# Designing a nanobody against a KTSC domain-containing protein

The target is a KTSC domain-containing protein, with this sequence: MDRTPVSSSNLRSVGYDPESQTLEIAFNSGGVYQYYDVPESVYRGLMNAASHGKYHARHIKDRFRYAKVG

The starting nanobody, numbered sequentially rather than by an antibody scheme, is: QVQLQESGGGLVQAGGSLRLSCAASGGTISNYKVAWFRQAPGKAREFAAGISRSGSYTDYEDSVKGRFTISRDNAKNTMYLQMNSLKPEDTAVYYCAADESTKDSTDFPQDFFDYWGKGTQVTVSS

Structure prediction before any mutation:
């Protein structure tokens, strides 16, 4: 999945596929995760957030099923 | 910003025991799930043990199950790793880590942990 770099102490890059509703996050620590059934509004909220890491912790990490894919 | 400091490491003979402590400062760990990770020389850091935010759920890497016990004392802002029946393959730097959680989740992905101690060396001799 194509990802856009972000300025964050925790997140390296973020991608979204609206057809599959899959959010993909690469972490600065090296892992890549896919989150499933993510509304596009959540992706847009992440990309517009003042802190990408805090948005992930508060709105994504504990809300959506995920798998480590890299 | 929570800050973590490990203690209790050292040299121990195979079959022996150690208790590691992880003291938190600059914040409370009551909103965090906490875990121990370990890194043997030349190897990737790996999960050893984790405990959920409430303490109701614990998980262990297969090679340490039945020998290691993780616990937390939120009133003392501290977590512990009791290590029994130690083996030479347990030799590693042990790191405590914390992951801020909005619910009592039961998984411990290393990449989600934002706060890390500096590590404490555990060496198990035969």

All structures and effects described here are computed predictions, plausible but not confirmed by measurement.

## The CDR3 loop along the target's helix and strands

What happens when P109F puts an aromatic ring in place of the binder's Pro109, a CDR3 residue resting against the target's Tyr33 and Tyr66? The predicted effect is strongly negative, and the starting design remains the running best. The nanobody can no longer be placed reliably on the target. Proline is compact and restricts the backbone, so phenylalanine may both crowd the tyrosines and loosen the loop.

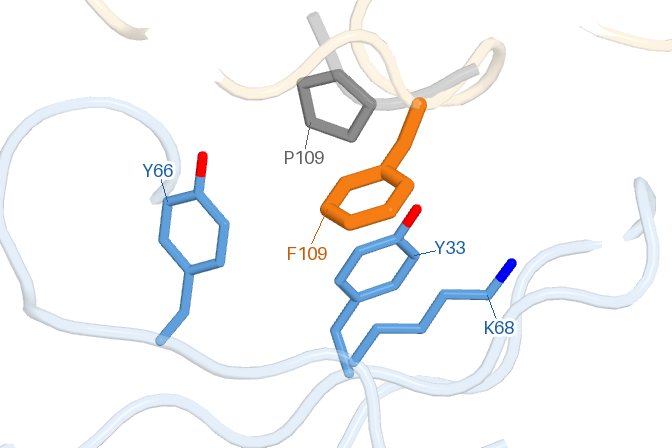
P109F near the target's Tyr33, Tyr66 and Lys68, with the old side chain gray, the new one orange and target residues blue. Here and below, any dashes link polar atoms that lie close in one sampled model; the description keeps to bonds found in a majority of the models.

The binder's Thr102 touches the target's Arg58 and hydrogen-bonds to Asp62 through both backbone and side chain. Does removing its hydroxyl with T102I matter? The predicted effect is about neutral, and threonine stays. Isoleucine keeps the backbone bond and lies against the target's Asp62 and Arg63, so the new packing perhaps offsets what is lost.

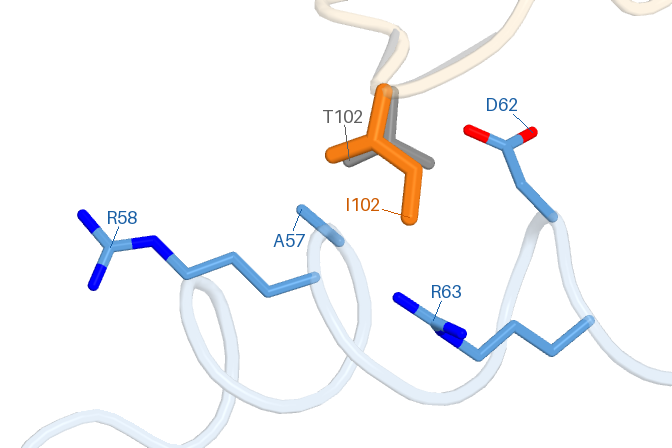
T102I beside the target's Ala57, Arg58, Asp62 and Arg63.

What about D99Y, which removes the salt bridge between the binder's Asp99 and the target's Lys61? Here the predicted effect is negative, with no dependable binding arrangement. Either the lost charge or the bulky ring could be responsible, and this trial cannot separate them.

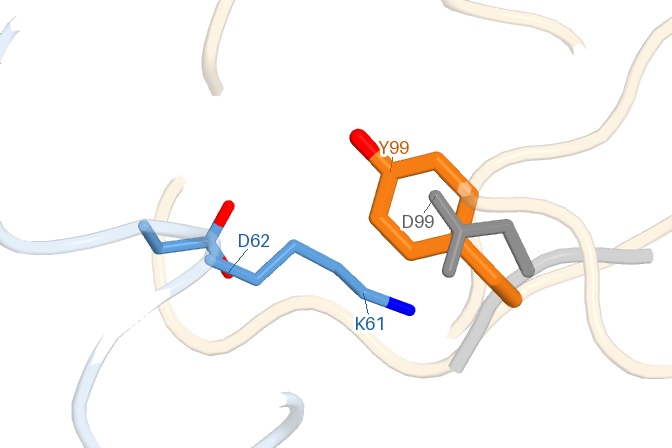
D99Y beside the target's Lys61 and Asp62.

How do non-aromatic residues fare, with D99L replacing the partner of the target's Lys61 and P109S replacing the proline on its Tyr33 and Tyr66? Together they have a strongly negative predicted effect. The complex is too uncertain to read contacts from. Serine may make the loop too flexible, but neither substitution can be blamed individually.

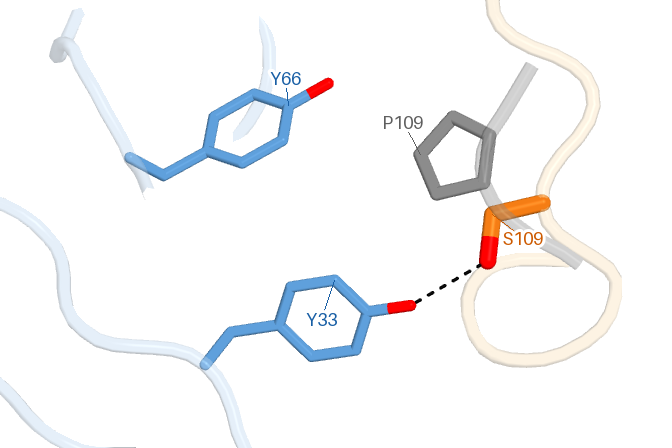
P109S near the target's Tyr33 and Tyr66.

The binder's Tyr57, in CDR2, makes no consistent contact, while its Lys103 leans on the target's Asp62 and hydrogen-bonds to that residue's backbone. What follows from shortening both with Y57S and K103T? The prediction is essentially unchanged, and the pair is not kept. Ser57 likewise has no regular partner, and Thr103 still touches the target's Asp62 without the hydrogen bond. Elsewhere, the binder's Pro109 and Phe112 lose the target's Tyr66 and Tyr35, respectively. The lysine's bond appears dispensable.

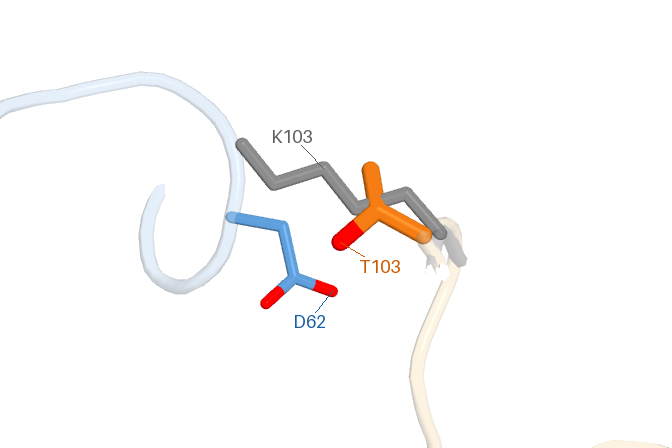
K103T next to the target's Asp62.

## The target's aromatic patch and its polar rim

The binder's Asp111 sits against the target's Phe27 and Tyr33, hydrogen-bonds to Ser29, Tyr33 and the Gly31 backbone, and forms a salt bridge with Lys68. The binder's Glu100 bonds through its backbone to the target's Lys61. What if E100W and D111L make both acids hydrophobic? The predicted effect is strongly negative, and no convincing complex emerges. Leucine cannot reproduce the aspartate's polar bonds, which is a plausible cause, although the tryptophan may contribute.

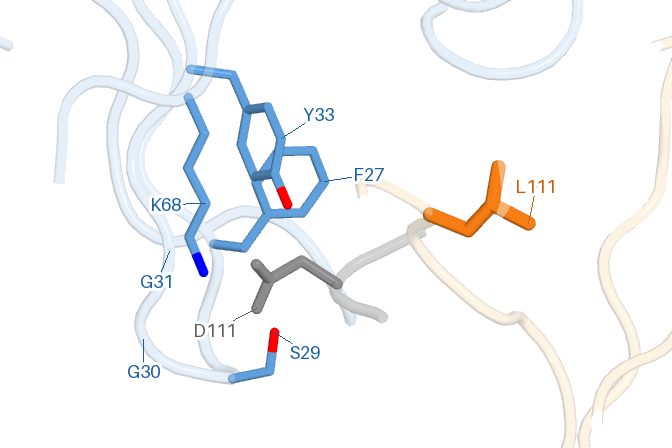
D111L laid onto the earlier design's pose, among the target's Phe27, Ser29, Gly31, Tyr33 and Lys68.

Can D111Y alone, offering a ring and a hydroxyl, stand in for the aspartate among the target's Phe27, Ser29, Tyr33 and Lys68? Its predicted effect is strongly negative, leaving the nanobody's position unresolved. Tyrosine is probably too long for this polar network, and it has no charge to pair with the lysine.

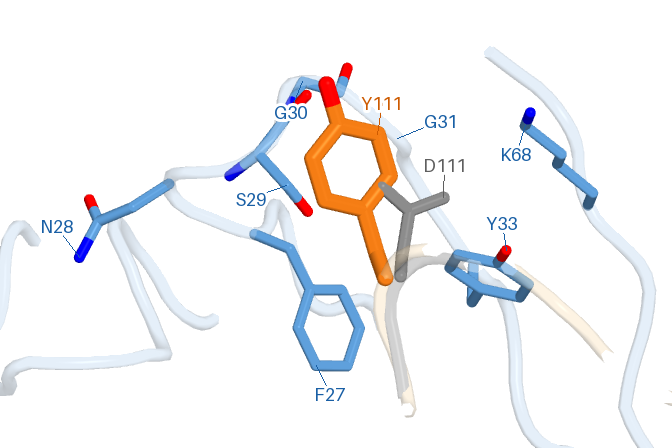
D111Y laid onto the earlier design's pose, near the target's Phe27, Asn28, Ser29, Tyr33 and Lys68.

The binder's Phe112 nestles among the target's Phe27, Tyr33, Tyr35, His56, Lys61 and Tyr66. What happens when F112P is combined with P109L, at the proline touching the target's Tyr33 and Tyr66? The result is a large negative predicted effect, without a trustworthy pose. Moving the proline may reshape the loop just as the aromatic pocket loses its ring, and the two influences cannot be told apart.

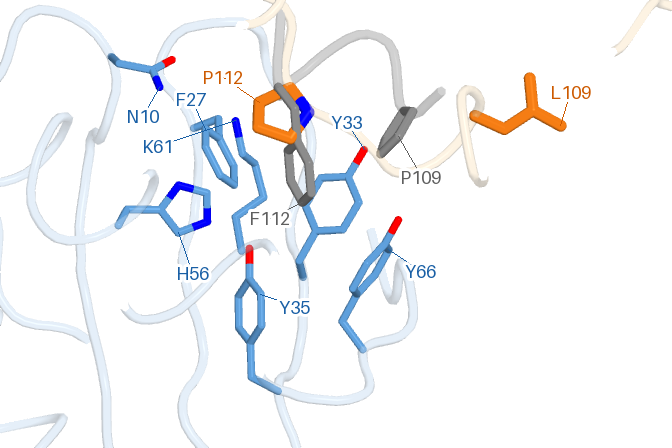
F112P and P109L laid onto the earlier design's pose, with the target's Phe27, Tyr33, Tyr35, His56 and Tyr66.

Is there room in that pocket for F112Y, which keeps the ring and adds only a hydroxyl? The predicted effect is negative, and the new contacts cannot be established. A site that fits phenylalanine closely may accommodate an extra polar group poorly.

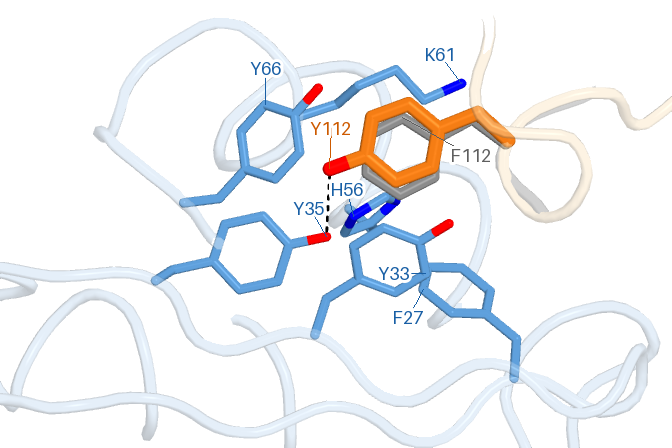
F112Y among the target's Phe27, Tyr33, Tyr35, His56, Lys61 and Tyr66.

How does a flexible side chain do when D111M replaces the aspartate bonded to the target's Ser29, Gly31, Tyr33 and Lys68? The predicted effect is strongly negative, with no settled placement. Methionine can adapt its shape, so the result suggests that this site needs the carboxylate's charge and hydrogen bonds.

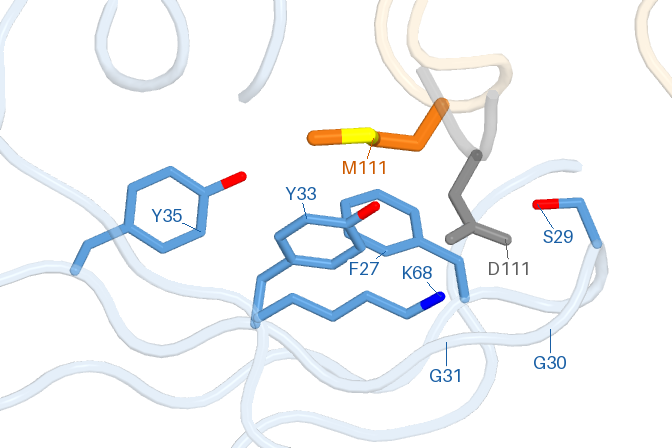
D111M near the target's Phe27, Ser29, Gly31, Tyr33 and Lys68.

The binder's Ser101 hydrogen-bonds to the target's Asp62. What comes of S101D together with F112W, which enlarges the ring in the aromatic pocket? This pair has a negative predicted effect and gives no reliable pose. The new aspartate could repel the target's Asp62, and tryptophan could overfill the pocket, but neither is tested alone.

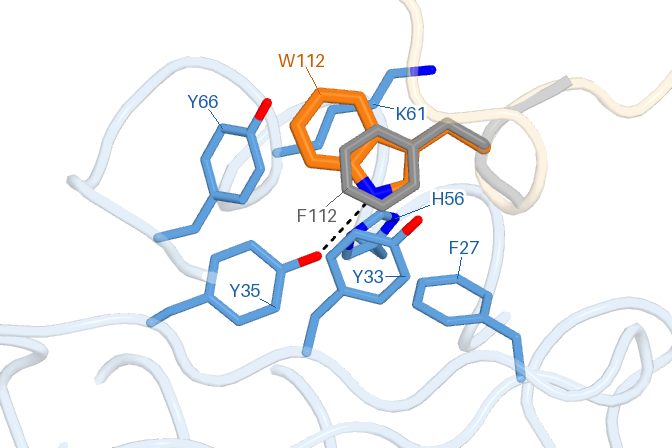
F112W among the target's Phe27, Tyr33, Tyr35, His56, Lys61 and Tyr66.

## The end of CDR3, near the target's Asn10

The binder's Asp114 hydrogen-bonds to the target's Asn10. What if D114M is combined with K103T, which again shortens the lysine lying on the target's Asp62? The predicted effect is strongly positive, and both substitutions enter the running best.

Met114 packs against the target's Asn10 and Gly53, while Thr103 keeps touching Asp62. The binder's Glu100 gains packing and a salt bridge with the target's Arg58, although Pro109 loses both target tyrosines and Phe112 loses Tyr35. Since K103T changes little when paired with Y57S, D114M is the likelier source of the gain, though it is not tested alone. Glycine has no side chain, so the helix at the target's Gly53 may offer an open surface that methionine can cover.

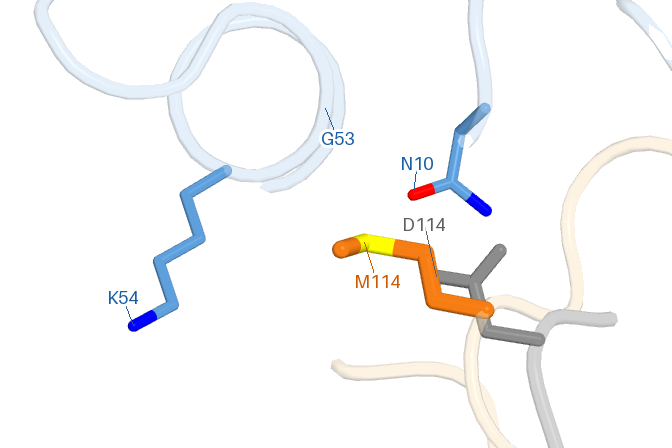
D114M beside the target's Asn10, Gly53 and Lys54.

Next door, the binder's Phe113 has no lasting contact with the target, so does F113M make any difference? Against the new running best, the predicted effect is strongly negative. Met113 only grazes the target's Asn10, Met114 gains the target's Lys54, and Asp111 slips off the target's Phe27. These small shifts do not explain so large a loss. Phenylalanine may support the loop from within the nanobody.

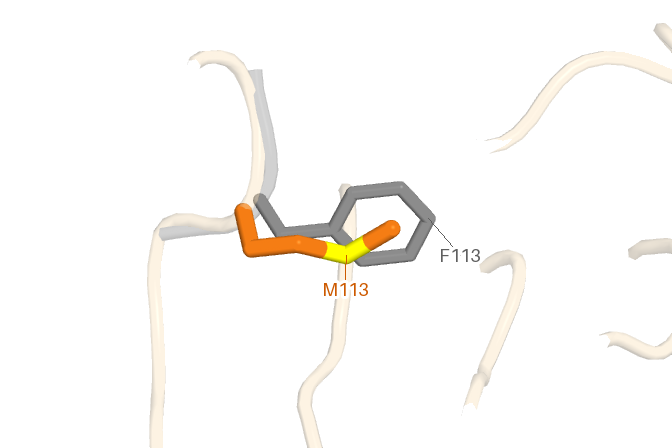
F113M, with no target residue close enough to be drawn.

In the running best, the binder's Phe112 touches the target's Phe27, Tyr33, His56, Lys61 and Tyr66. How does F112Y fare in this setting? The predicted effect is strongly negative, even though Tyr112 forms a hydrogen bond to the target's Tyr35. The ring loses the target's Tyr66, Glu100 loses its hold on the target's Arg58, and Thr102 loses its backbone bond to the target's Asp62. New hydrogen bonds from the binder's Thr102 to Arg63, and from its Thr103 and Ser105 to Asp62, do not compensate. Making room for the hydroxyl seems to shift the rest of the loop.

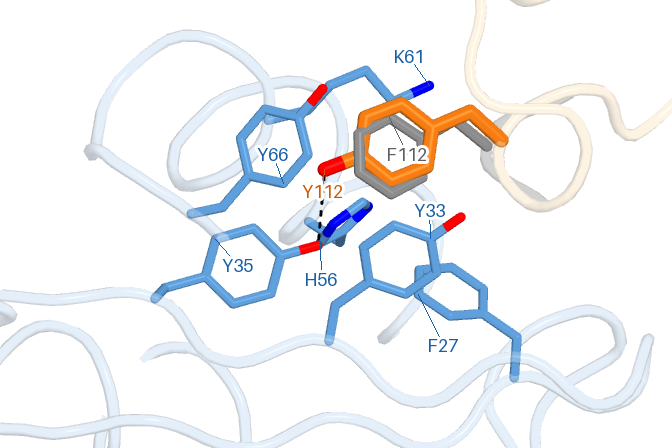
F112Y surrounded by the target's Phe27, Tyr33, Tyr35, His56, Lys61 and Tyr66.

## The helix around the target's Lys61

What does D99I do, putting a branched hydrophobic residue where the binder's Asp99 forms its salt bridge with the target's Lys61? The predicted effect is positive, and D99I joins K103T and D114M in the running best.

Ile99 rests against the target's Ala57 and Lys61. The binder also gains a hydrogen bond from Ser105 to the target's Asp62, and packing of Asp107 and Pro109 on the target's Tyr66 and Tyr33, respectively. Its Asp111 gives up the bond to the target's Gly31. Alanine and the hydrocarbon stem of lysine form a small nonpolar surface, which plausibly suits isoleucine. The earlier tyrosine may have been too bulky, and leucine came with P109S, though both were also tried on a different running best.

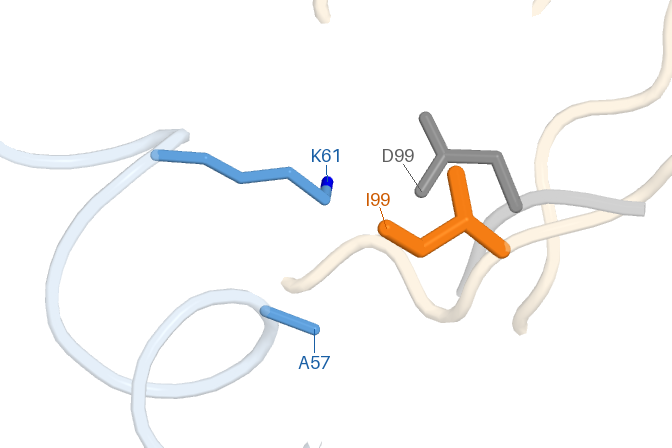
D99I beside the target's Ala57 and Lys61.

The binder's Glu100 now pairs with the target's Arg58 and bonds through its backbone to Lys61, while Phe112 fills the aromatic pocket. What happens with E100S and F112H? Their joint predicted effect is strongly negative. Ser100 keeps only the backbone bond. His112 hydrogen-bonds to the target's Tyr35 but no longer touches Tyr33 or Lys61. The binder's Ser101 also loses a bond to Lys61, and its Asp107 loses packing on Tyr66. Both the missing salt bridge and the smaller, more polar ring may contribute.

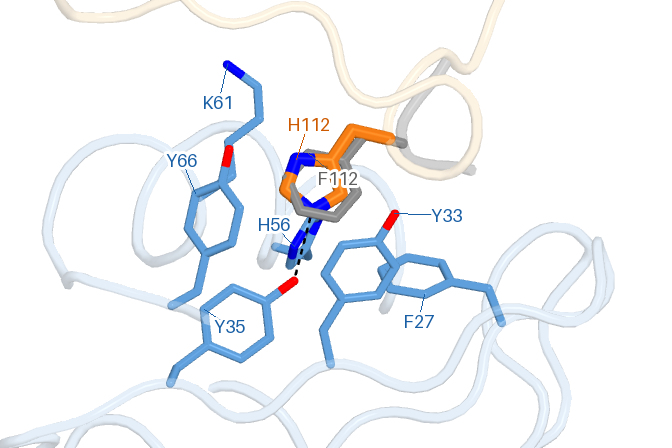
F112H among the target's Phe27, Tyr33, Tyr35, His56, Lys61 and Tyr66.

## The strands bearing the target's Tyr33 and Tyr66

The binder's Asp107 lies on the target's Tyr66 and hydrogen-bonds to it, while Asp111 engages the target's Phe27, Ser29, Tyr33 and Lys68. What if D107S and D111A trim both? A strongly negative effect is predicted. Ser107 retains just the hydrogen bond, and Ala111 touches only Phe27. The binder's Ser101, Thr103 and Pro109 lose contacts too. The vanished polar network at position 111 is a likely cause, though D107S may share the blame.

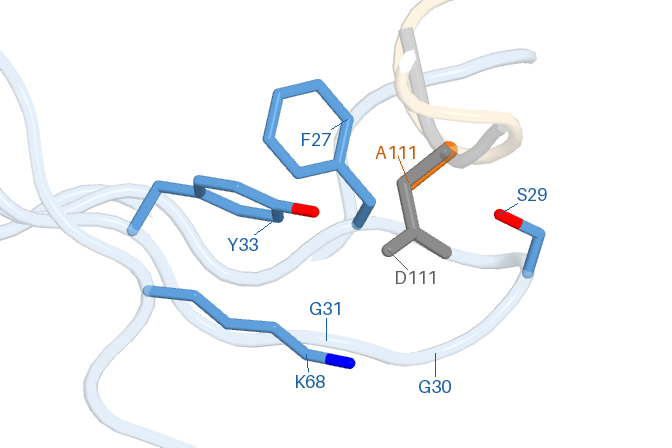
D111A near the target's Phe27, Ser29, Gly31, Tyr33 and Lys68.

With Ile99 and Met114 in the binder, can D111Y now replace the aspartate bonded to the target's Ser29, Tyr33 and Lys68? Once more the predicted effect is strongly negative, with no credible placement. Packing gained elsewhere apparently cannot make up for this small, charged anchor.

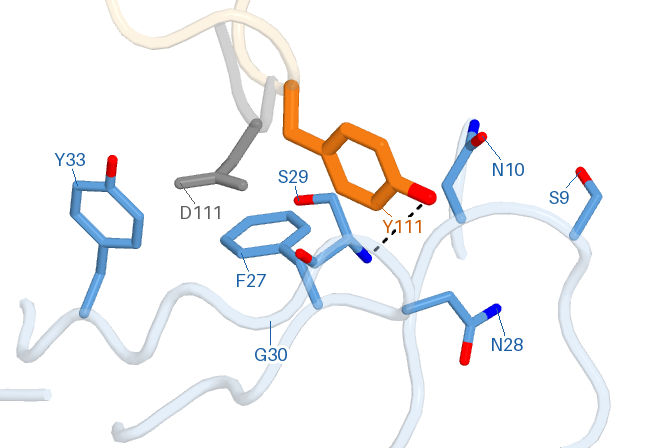
D111Y near the target's Ser9, Asn10, Phe27, Ser29 and Tyr33.

And what of P109W, which offers a broad ring to the target's Tyr33 and Tyr66 in place of the proline touching both? The predicted effect is strongly negative. Trp109 packs against Tyr66 and hydrogen-bonds to it but leaves Tyr33, and the binder's Ser101, Thr103 and Asp107 lose contacts as well. As with the other replacements here, the loop probably misses proline's compact, rigid shape.

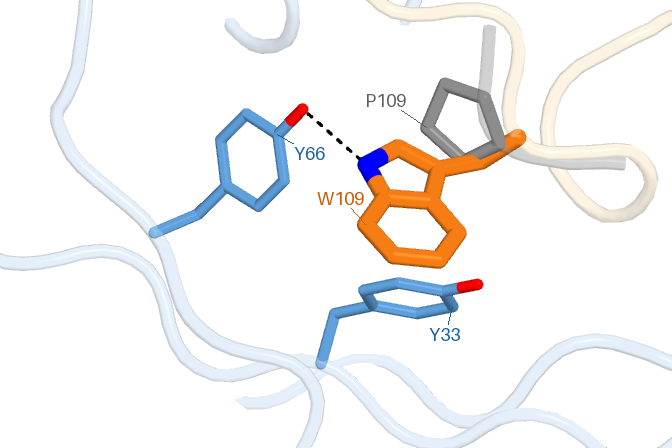
P109W beside the target's Tyr33 and Tyr66.

## The interface as a whole

The best design overall carries D99I, K103T and D114M. It is predicted to be far better than the start, with a confidently modelled interface.

Its sequence is: QVQLQESGGGLVQAGGSLRLSCAASGGTISNYKVAWFRQAPGKAREFAAGISRSGSYTDYEDSVKGRFTISRDNAKNTMYLQMNSLKPEDTAVYYCAAIESTTDSTDFPQDFFMYWGKGTQVTVSS

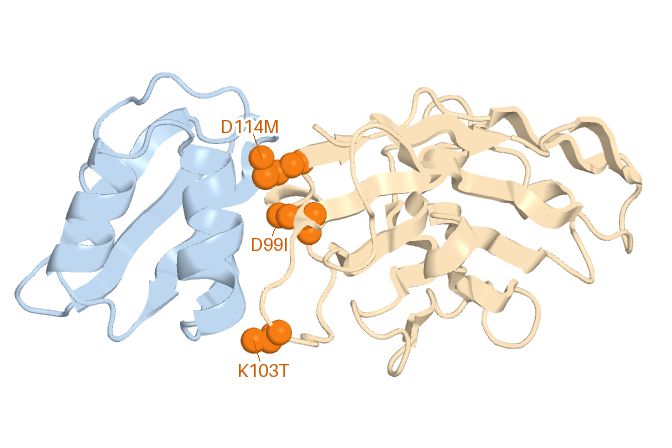
The whole final complex, with the target pale blue, the binder pale orange and side chains that differ from the start as orange spheres.

What, then, does this target want from a binder? The predictions favor a CDR3 anchored by Asp111, whose carboxylate meets the target's Ser29, Tyr33 and Lys68, and by Phe112, whose plain ring fits the aromatic pocket. They also favor keeping the binder's Pro109 and Phe113, probably to hold the loop's shape.

Around that core, the favored design has hydrophobic, non-aromatic side chains: Ile99 on the target's Ala57 and Lys61, and Met114, which ends up on the target's Gly53 and Lys54. Its Glu100 pairs with the target's Arg58, its Asp107 meets Tyr66, and its small polar residues at 101, 102, 103 and 105 gather around the target's Asp62, with some latitude at 102 and 103.

The predictions argue against uncharged replacements at binder position 111, larger or more polar rings at 112, giving up proline at 109, and tyrosine at 99. They favor a new hydrogen bond only if the rest of the loop keeps its fit.